Researcher: The target is HypC, a hydrogenase assembly protein from the PVC group of bacteria, and the binder is a nanobody.

The target sequence: MCLAVPMRVCEIYDDGSAVLELDGASYKASLCLLDDVKRGDFVIVHAGFAIEKVHQKEADERIQLFRELAEIQKENNL

The starting nanobody: DVQLQESGGGLVQAGGSLRLSCAASGSISSMFIMGWWRQAPGKEREFVARIYPSGYTTLADSVKGRFTISIDSAENTLALQMNRLKPEDTAVYYCFALDRTLYWGQGTQVTVSS

In silico complex, binder last:
């Protein structure tokens, strides 16, 4: 519900948009609200906009939590 | 639909202070991020500051220690306190806010003379 899952920046385009990745899926977002974003950075996305950069260690922790919650939800739906 | 209106800009001597305000027509408490960008003549837009719902803030290196961003929930406004102003801070300052939609203000001119 309130878990913001960081996504890795894969490509950055001249128009300020980017391709992001999480667990093999690709997403598109605008970087227009952040400065100094580079390939390999992790970002939080809301409403199609990157709103925050996250350090690698914090990103790894949030991604791991997301995977754990997804497993619990899958078990509960069965 | 939210409208943002900046105020508090003007002419100030170097070393002086100004406080910018950004009034919102809708509830500011529903925003996922708010902040300020600026644009000086002949330059690209430059990030200044942003604030998150938790109260966590991020400021550009060029303004750290001089500027403070805050939210006044009672007045439903975003504020930017600018201290120890320099001529290089001269710009039009724009506030922004994001919920499901990105909103921008019209801008307010800040001019710092030496």
């Amino acid at each position: 519900m309130c878990l913001a899952v960081p996504m890795r920046v894969c490509e950055i385009y001249d128009d300020g948009s980017a391709v992001l990745e999480l667990d093999g899926a690709s997403y598109k977002a605008s970087l227009c609200l952040l400065d100094d974003v580079k390939r390999g950075d992790f970002v939080i996305v809301h409403a199609g906009f990157a709103i925050e950069k996250v350090h690698q260690k914090e990103a790894d922790e949030r991604i791991q939590l997301f995977r754990e919650l997804a497993e619990i939800q899958k078990e509960n739906n069965l | 639909d939210v409208q943002l209106q900046e105020s508090g800009g003007g002419l100030v001597q170097a070393g002086g202070s100004l406080r910018l305000s950004c009034a919102a027509s809708g509830s500011i408490s529903s925003m996922f991020i708010m902040g300020w960008w600026r644009q000086a003549p002949g330059k690209e837009r430059e990030f200044v500051a942003r604030i998150y719902p938790s109260g966590y803030t991020t400021l550009a290196d060029s303004v750290k220690g001089r500027f403070t961003i805050s939210i006044d929930s009672a007045e439903n406004t975003l504020a930017l306190q600018m201290n120890r102003l320099k001529p290089e801070d001269t710009a039009v300052y724009y506030c922004f806010a994001l919920d499901r939609t990105l909103y921008w203000g019209q801008g307010t001119q800040v001019t710092v003379s030496s």

Where does it sit on HypC?

Modeller: On a site combining target strand residues His46, Phe49, Ile51 and Glu52 with loop residues such as Leu33 and Asp35. Numbering is sequential along each chain, without an antibody scheme. Every structure and binding outcome here is computed, and none is measured.

Researcher: The starting design is our first incumbent, the one to beat. Should I worry about Asp99Leu?

Modeller: Yes, binding is predicted to worsen. Asp99, in CDR3, hydrogen-bonds through its backbone to target His46, and with leucine the nanobody cannot be placed confidently. Leucine has the same backbone atoms, so that contact alone doesn't explain the loss.

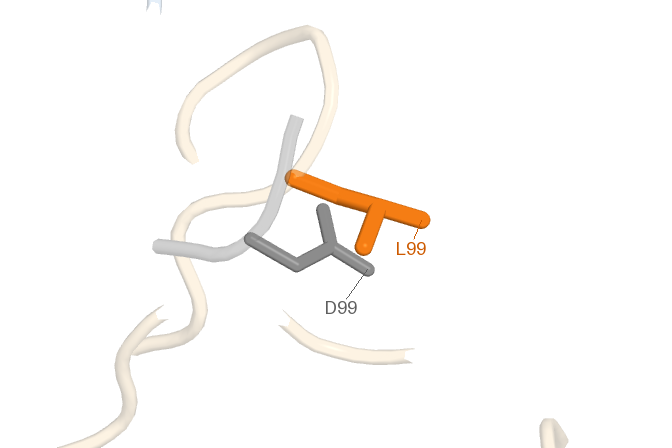
Asp99Leu, with no target residue near enough to draw; close-ups show old side chains in gray, new ones in orange and target residues in blue. Throughout, dashed lines are the polar contacts of just the one model drawn; a bond that most other predictions lack is treated as absent in the text.

Researcher: How would you classify the effect of Arg50Gly+Leu98Val on binding?

Modeller: Decreased, in the prediction, with no reliable pose. In the incumbent, CDR2's Arg50 forms a salt bridge with target Asp35, and CDR3's Leu98 rests against target His46 and Phe49. Glycine removes the charge and valine shortens the hydrophobic reach, so either could be responsible.

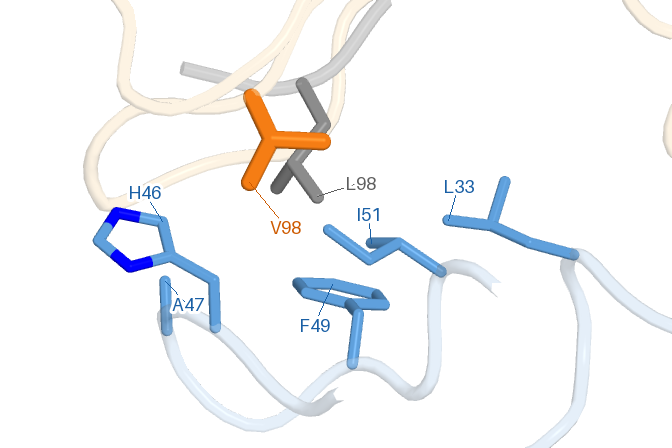
Leu98Val beside target Leu33, His46, Phe49 and Ile51.

Researcher: Is Arg100Val an improvement over the incumbent?

Modeller: No, it is predicted to be on par, and isn't kept. This CDR3 position only grazes target Ala47 with either side chain, which suggests the arginine contributes little.

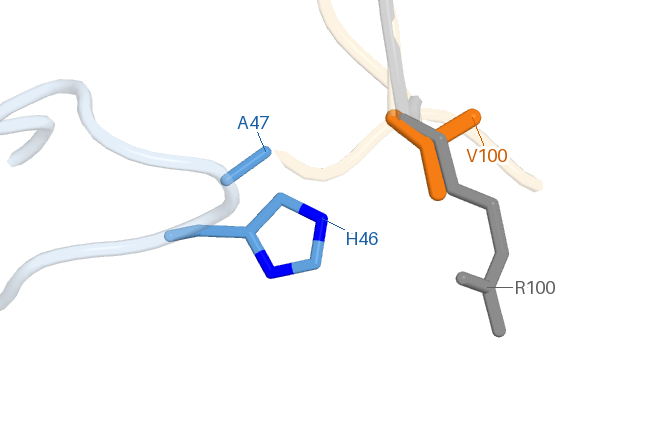
Arg100Val near target His46 and Ala47.

Researcher: Is Phe96Leu worth making?

Modeller: Probably not; binding is predicted to fall. Phe96, at the base of CDR3, lies against target Leu33, and the variant's placement is uncertain. Leucine is also hydrophobic, so the ring's size or shape probably matters.

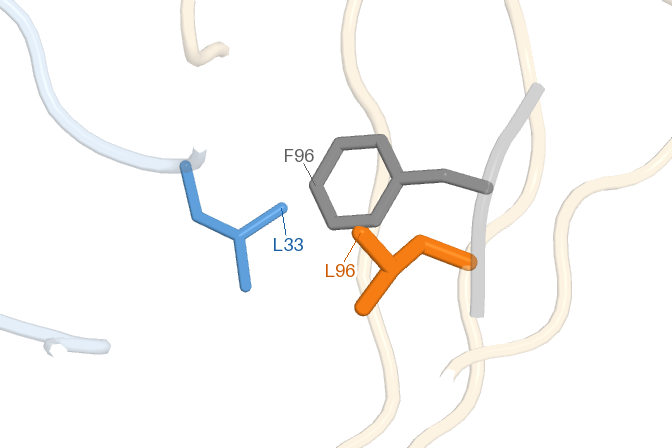
Phe96Leu with target Leu33.

Researcher: Can you tell me whether Phe96Leu+Leu98Tyr damages the interface?

Modeller: Yes, predicted binding suffers, and no clear pose emerges. The ring against target Leu33 is again removed, while a larger, more polar side chain replaces the leucine beside target His46 and Phe49. Tyrosine doesn't rescue Phe96Leu, though its own effect isn't isolated.

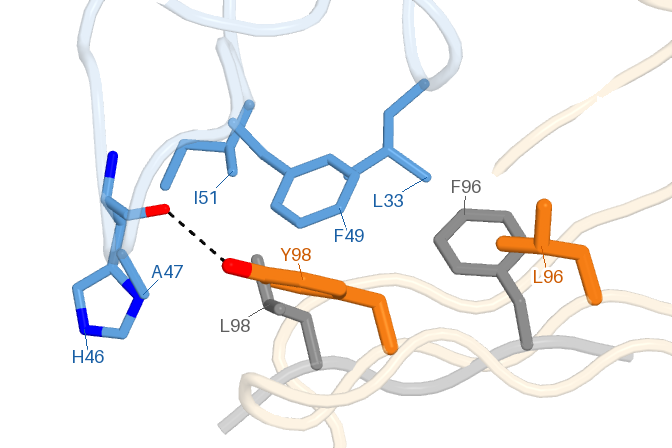
Phe96Leu+Leu98Tyr with target Leu33, His46 and Phe49.

Researcher: Is Tyr52Val+Phe96Trp+Leu98Phe cause for concern?

Modeller: Yes, binding is expected to weaken, and the complex is left unresolved. Tyr52, in CDR2, contacts target Ile51 and Glu52 and hydrogen-bonds to that isoleucine's backbone. Valine gives up both ring and hydroxyl, while the bulkier CDR3 residues may crowd target Leu33 and Phe49. The trial can't separate these effects.

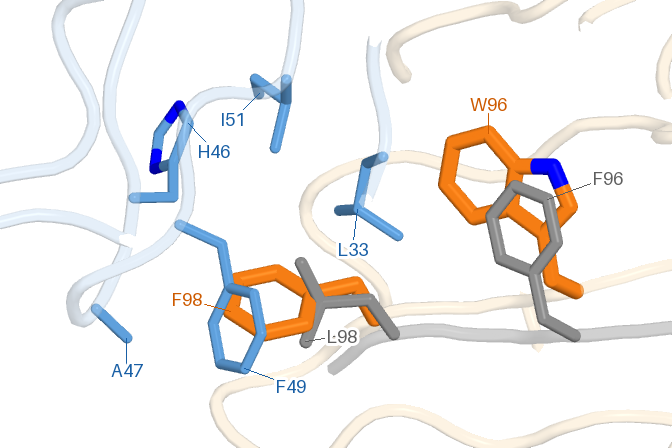
Phe96Trp+Leu98Phe with target Leu33, His46 and Phe49.

Researcher: With Pro53Asn+Arg100Asp, is binding increased, decreased or unchanged?

Modeller: Increased, by prediction, so this becomes the incumbent. Position 53, in CDR2, has no persistent target contact before or after. Asp100 brushes target His46 as well as Ala47, but such light contacts hardly explain the gain. Altered loop flexibility or charge might contribute, and neither substitution can take sole credit.

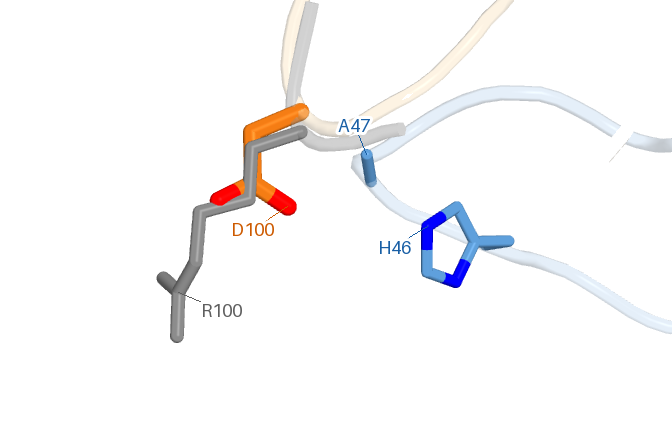
Arg100Asp near target His46 and Ala47.

Researcher: Does Ile33Phe+Tyr52Lys improve on that design?

Modeller: No, it's a large predicted step backward, without a dependable pose. CDR1's Ile33 and CDR2's Tyr52 both lean on target Ile51. Phenylalanine may be too bulky there, and a flexible, charged lysine may be a poor replacement for the ring, even with target Glu52 nearby.

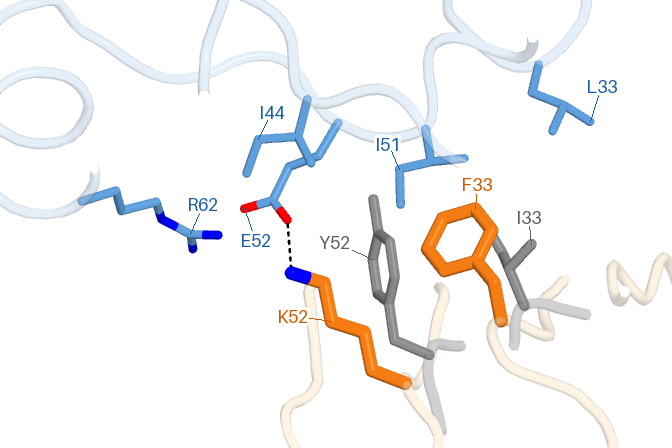
Ile33Phe+Tyr52Lys with target Leu33, Ile51 and Glu52.

Researcher: What about Asp99Asn+Leu102Glu? Worth it?

Modeller: Probably not; binding is predicted to fall sharply, and the nanobody has no convincing placement. Asparagine could in principle keep the backbone bond to target His46. CDR3's Leu102, however, covers target Leu33 and Phe49, and burying a carboxylate against those hydrophobic residues is plausibly costly.

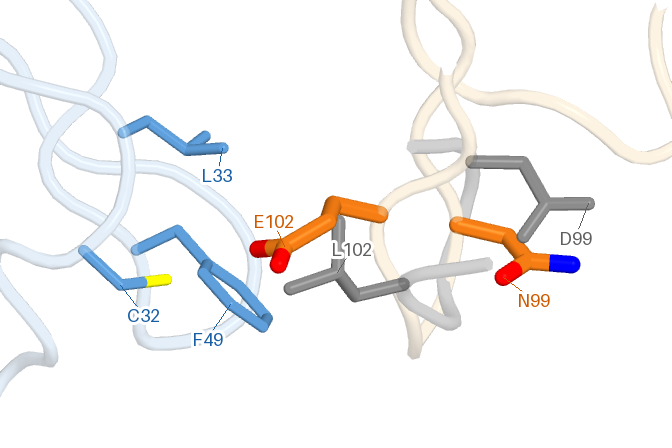
Asp99Asn+Leu102Glu with target Cys32, Leu33 and Phe49.

Researcher: Would Asp99Gln+Asp100Ser harm the interface?

Modeller: Yes, modelled binding suffers badly. The incumbent's two aspartates supply the backbone bond to target His46 and light contact with target His46 and Ala47, while the variant has no trustworthy pose. They may help shape CDR3 or provide useful charge, but the contacts don't account for so large a drop.

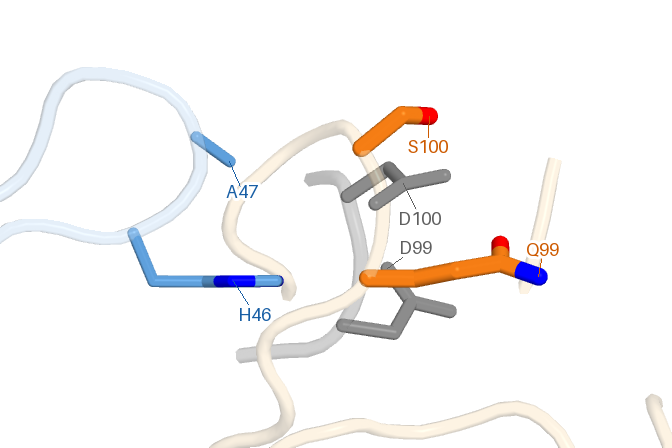
Asp99Gln+Asp100Ser near target His46 and Ala47.

Researcher: Should I be worried about Phe32Leu+Tyr56Asn+Leu98Pro?

Modeller: Yes, predicted binding is far worse, with the pose in doubt. In the incumbent, CDR1's Phe32 meets target His46 and Ile51, CDR2's Tyr56 skims target Glu52, and Leu98 sits against target His46 and Phe49. Proline could both reduce that packing and distort CDR3, although any of the three might contribute.

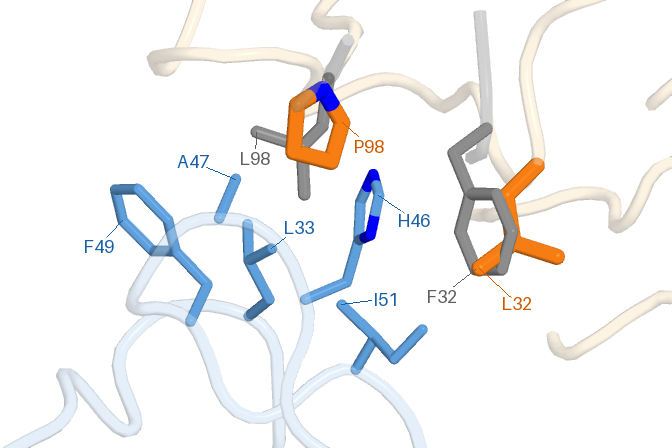
Phe32Leu+Leu98Pro with target His46, Phe49 and Ile51.

Researcher: How would you classify Ile33Val?

Modeller: Predicted binding is increased, making this the new incumbent. Valine is one carbon smaller and only brushes target Ile51, where isoleucine packed against it. Elsewhere, framework Trp37 gains contact with target Asp35, and framework Phe47 trades its packing on that aspartate for a backbone hydrogen bond. Arg50 gains a hydrogen bond to the backbone of target Ile51, while Tyr52 loses its packing against target Glu52. The smaller side chain may let the surfaces settle together differently.

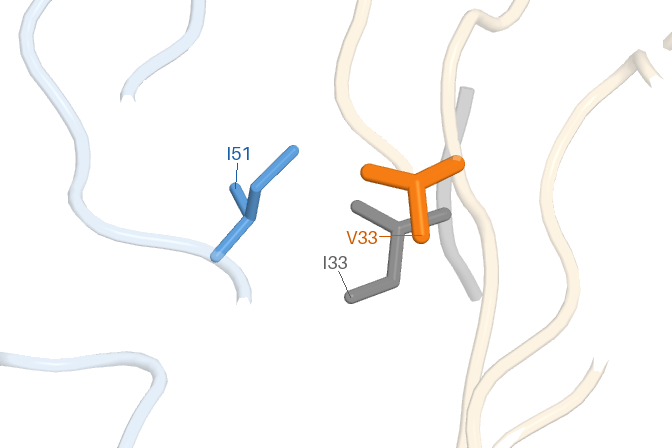
Ile33Val beside target Ile51.

Researcher: Is Tyr52Phe+Asp99Asn+Thr101Glu better than the incumbent?

Modeller: No, it's on par in the prediction, so the incumbent stays. Phe52 still rests on target Ile51, but loses tyrosine's hydrogen bonds to that residue's backbone and to target Glu52. Asn99 keeps the backbone bond to target His46, and CDR3 position 101 makes no lasting contact either way. Asparagine's tolerance here points to Leu102Glu as the likelier cause of the earlier Asp99Asn+Leu102Glu loss.

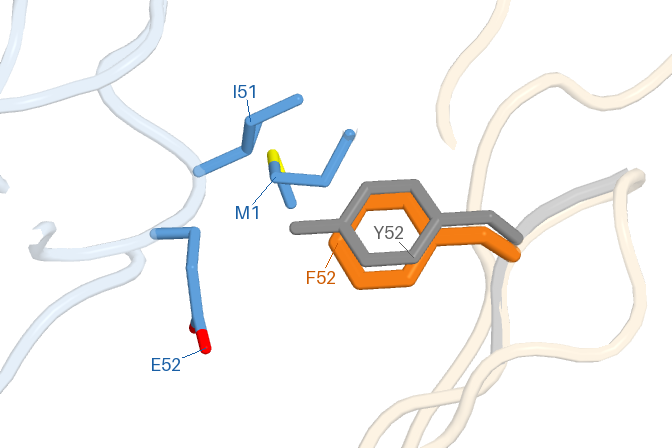
Tyr52Phe with target Met1, Ile51 and Glu52.

Researcher: Is Tyr56Arg worthwhile?

Modeller: Not for binding; no change is expected, and it isn't kept. Tyr56 has no stable target contact in this incumbent, whereas Arg56 forms a salt bridge with target Glu52. However, Arg50 loses its own bridge to that glutamate and its bond to the backbone of target Leu33, and Phe47 returns to packing against target Asp35. The gains and losses may cancel.

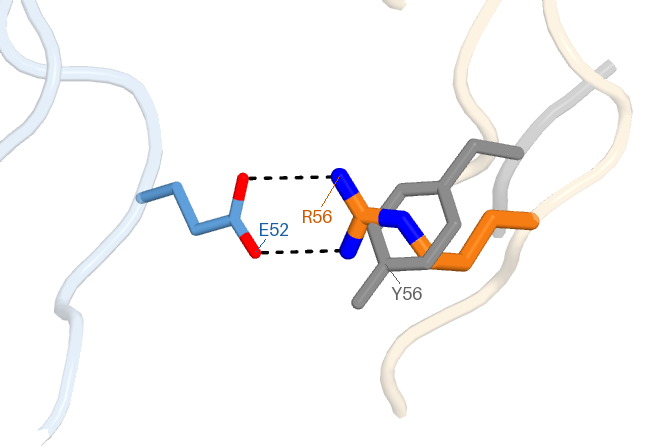
Tyr56Arg with target Glu52.

Researcher: Could you tell me whether Phe32Tyr+Val33Asp+Leu98Tyr damages the interface?

Modeller: Yes, computed binding suffers severely, and no credible pose remains. Aspartate puts a charge where valine lightly touched hydrophobic target Ile51. The tyrosines add bulk and hydroxyls where Phe32 and Leu98 covered target His46, Phe49 and Ile51. Together they probably make this face too polar or too crowded.

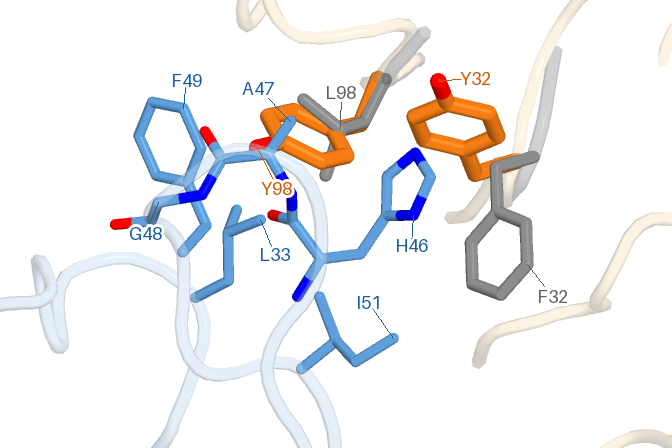
Phe32Tyr+Leu98Tyr, laid onto the earlier design's pose, with target His46, Phe49 and Ile51.

Researcher: Need I worry about Ser30Gly+Phe32Val+Tyr56Arg?

Modeller: No, it is predicted to enhance binding, and becomes the incumbent. CDR1 position 30 has no steady contact before or after. Val32 keeps target His46 but gives up target Ile51, against which Val33 now packs, and Arg56 bridges to target Glu52. Tyr52 regains packing on that glutamate and Phe47 on target Asp35. In exchange, that aspartate loses its Trp37 contact and Phe47 hydrogen bond, and Arg50 loses its bond to target Leu33. Since Tyr56Arg alone is neutral, the CDR1 changes probably matter, by themselves or together with it.

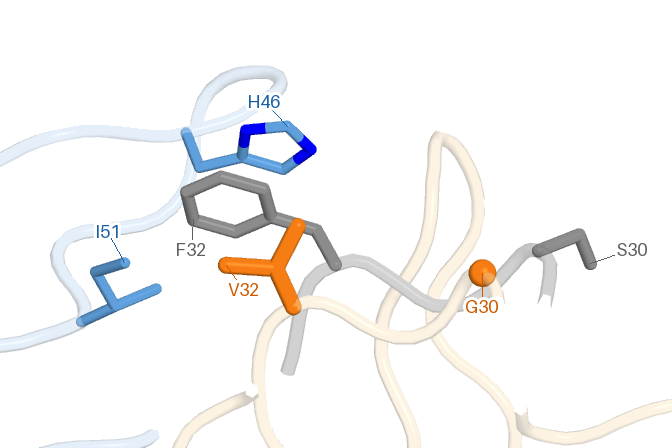
Ser30Gly+Phe32Val with target His46 and Ile51.

Researcher: Does Tyr52Phe alone leave binding increased, decreased or unchanged?

Modeller: Unchanged, as predicted, so tyrosine stays. The ring still lies against target Ile51 and Glu52. The hydrogen bond to that isoleucine's backbone disappears, while Arg50 gains one to the backbone of target Leu33. The hydroxyl appears dispensable.

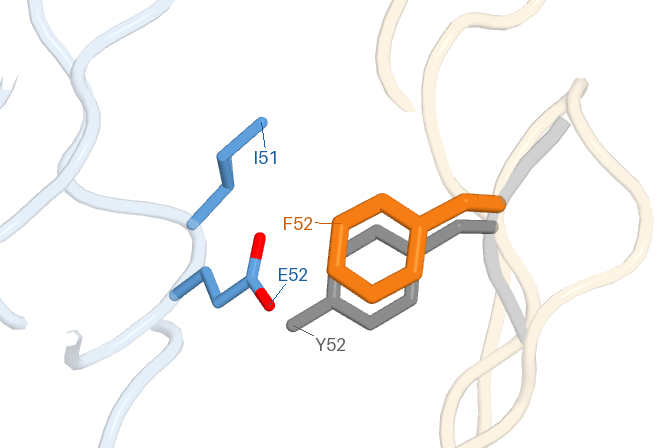
Tyr52Phe beside target Ile51 and Glu52.

Researcher: Is Arg50Lys+Arg56Lys+Asp99Pro an improvement?

Modeller: No, the prediction is a large step backward. Lys56 keeps the bridge to target Glu52, and Pro99 the backbone bond to target His46. Lys50 hydrogen-bonds to the backbone of target Ile51, replacing arginine's light contacts with that residue and target Leu33, Leu34 and Asp35. But framework Trp37 loses target Leu34, Arg45 loses its bond to the backbone of target Cys32, and Phe47 loses target Asp35. A looser hold on that loop may explain the drop, though no single substitution can be blamed.

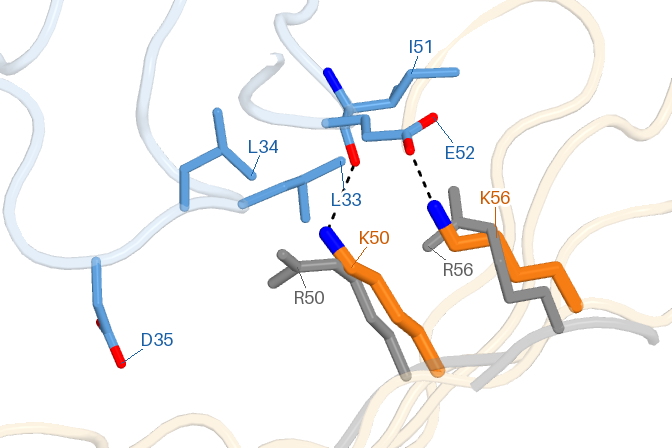
Arg50Lys+Arg56Lys with target Leu33, Leu34, Asp35, Ile51 and Glu52.

Researcher: Which design comes out best overall?

Modeller: The one carrying Ser30Gly+Phe32Val+Ile33Val+Pro53Asn+Tyr56Arg+Arg100Asp. It is predicted to bind far better than the start, with moderate confidence in its interface.

Its sequence: DVQLQESGGGLVQAGGSLRLSCAASGSISGMVVMGWWRQAPGKEREFVARIYNSGRTTLADSVKGRFTISIDSAENTLALQMNRLKPEDTAVYYCFALDDTLYWGQGTQVTVSS

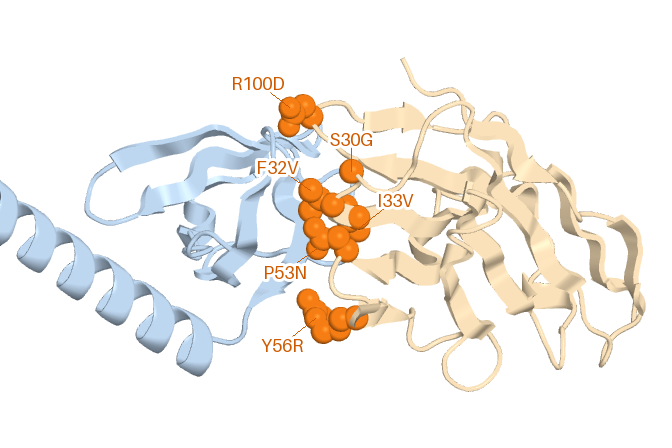
The whole final complex, with the target pale blue, the binder pale orange and side chains that differ from the start as orange spheres.

Researcher: What does this target want from a binder?

Modeller: The predictions favor hydrophobic cover for target Leu33, from the binder's Trp37, Phe96, Leu102 and Trp104, and for target Phe49, from Leu98 and Leu102. Framework Arg45 and Phe47 help hold the target loop from Cys32 to Asp35. Target Ile51 suits a small valine at binder position 33 and an aromatic ring at 52, with or without a hydroxyl.

Target His46 meets Val32, Leu98 and the backbone of binder position 99, where aspartate serves and asparagine appears tolerated. Arg56 pairs with target Glu52, though that bridge alone brings no predicted gain, and Asn53 and Asp100 are supported only as a pair.

The predictions argue against leucine at binder positions 96 and 99. Less directly, from combined substitutions, they disfavor charge at 33 or 102, extra bulk at 33, losing the ring at 52, and replacing Arg50 or Leu98.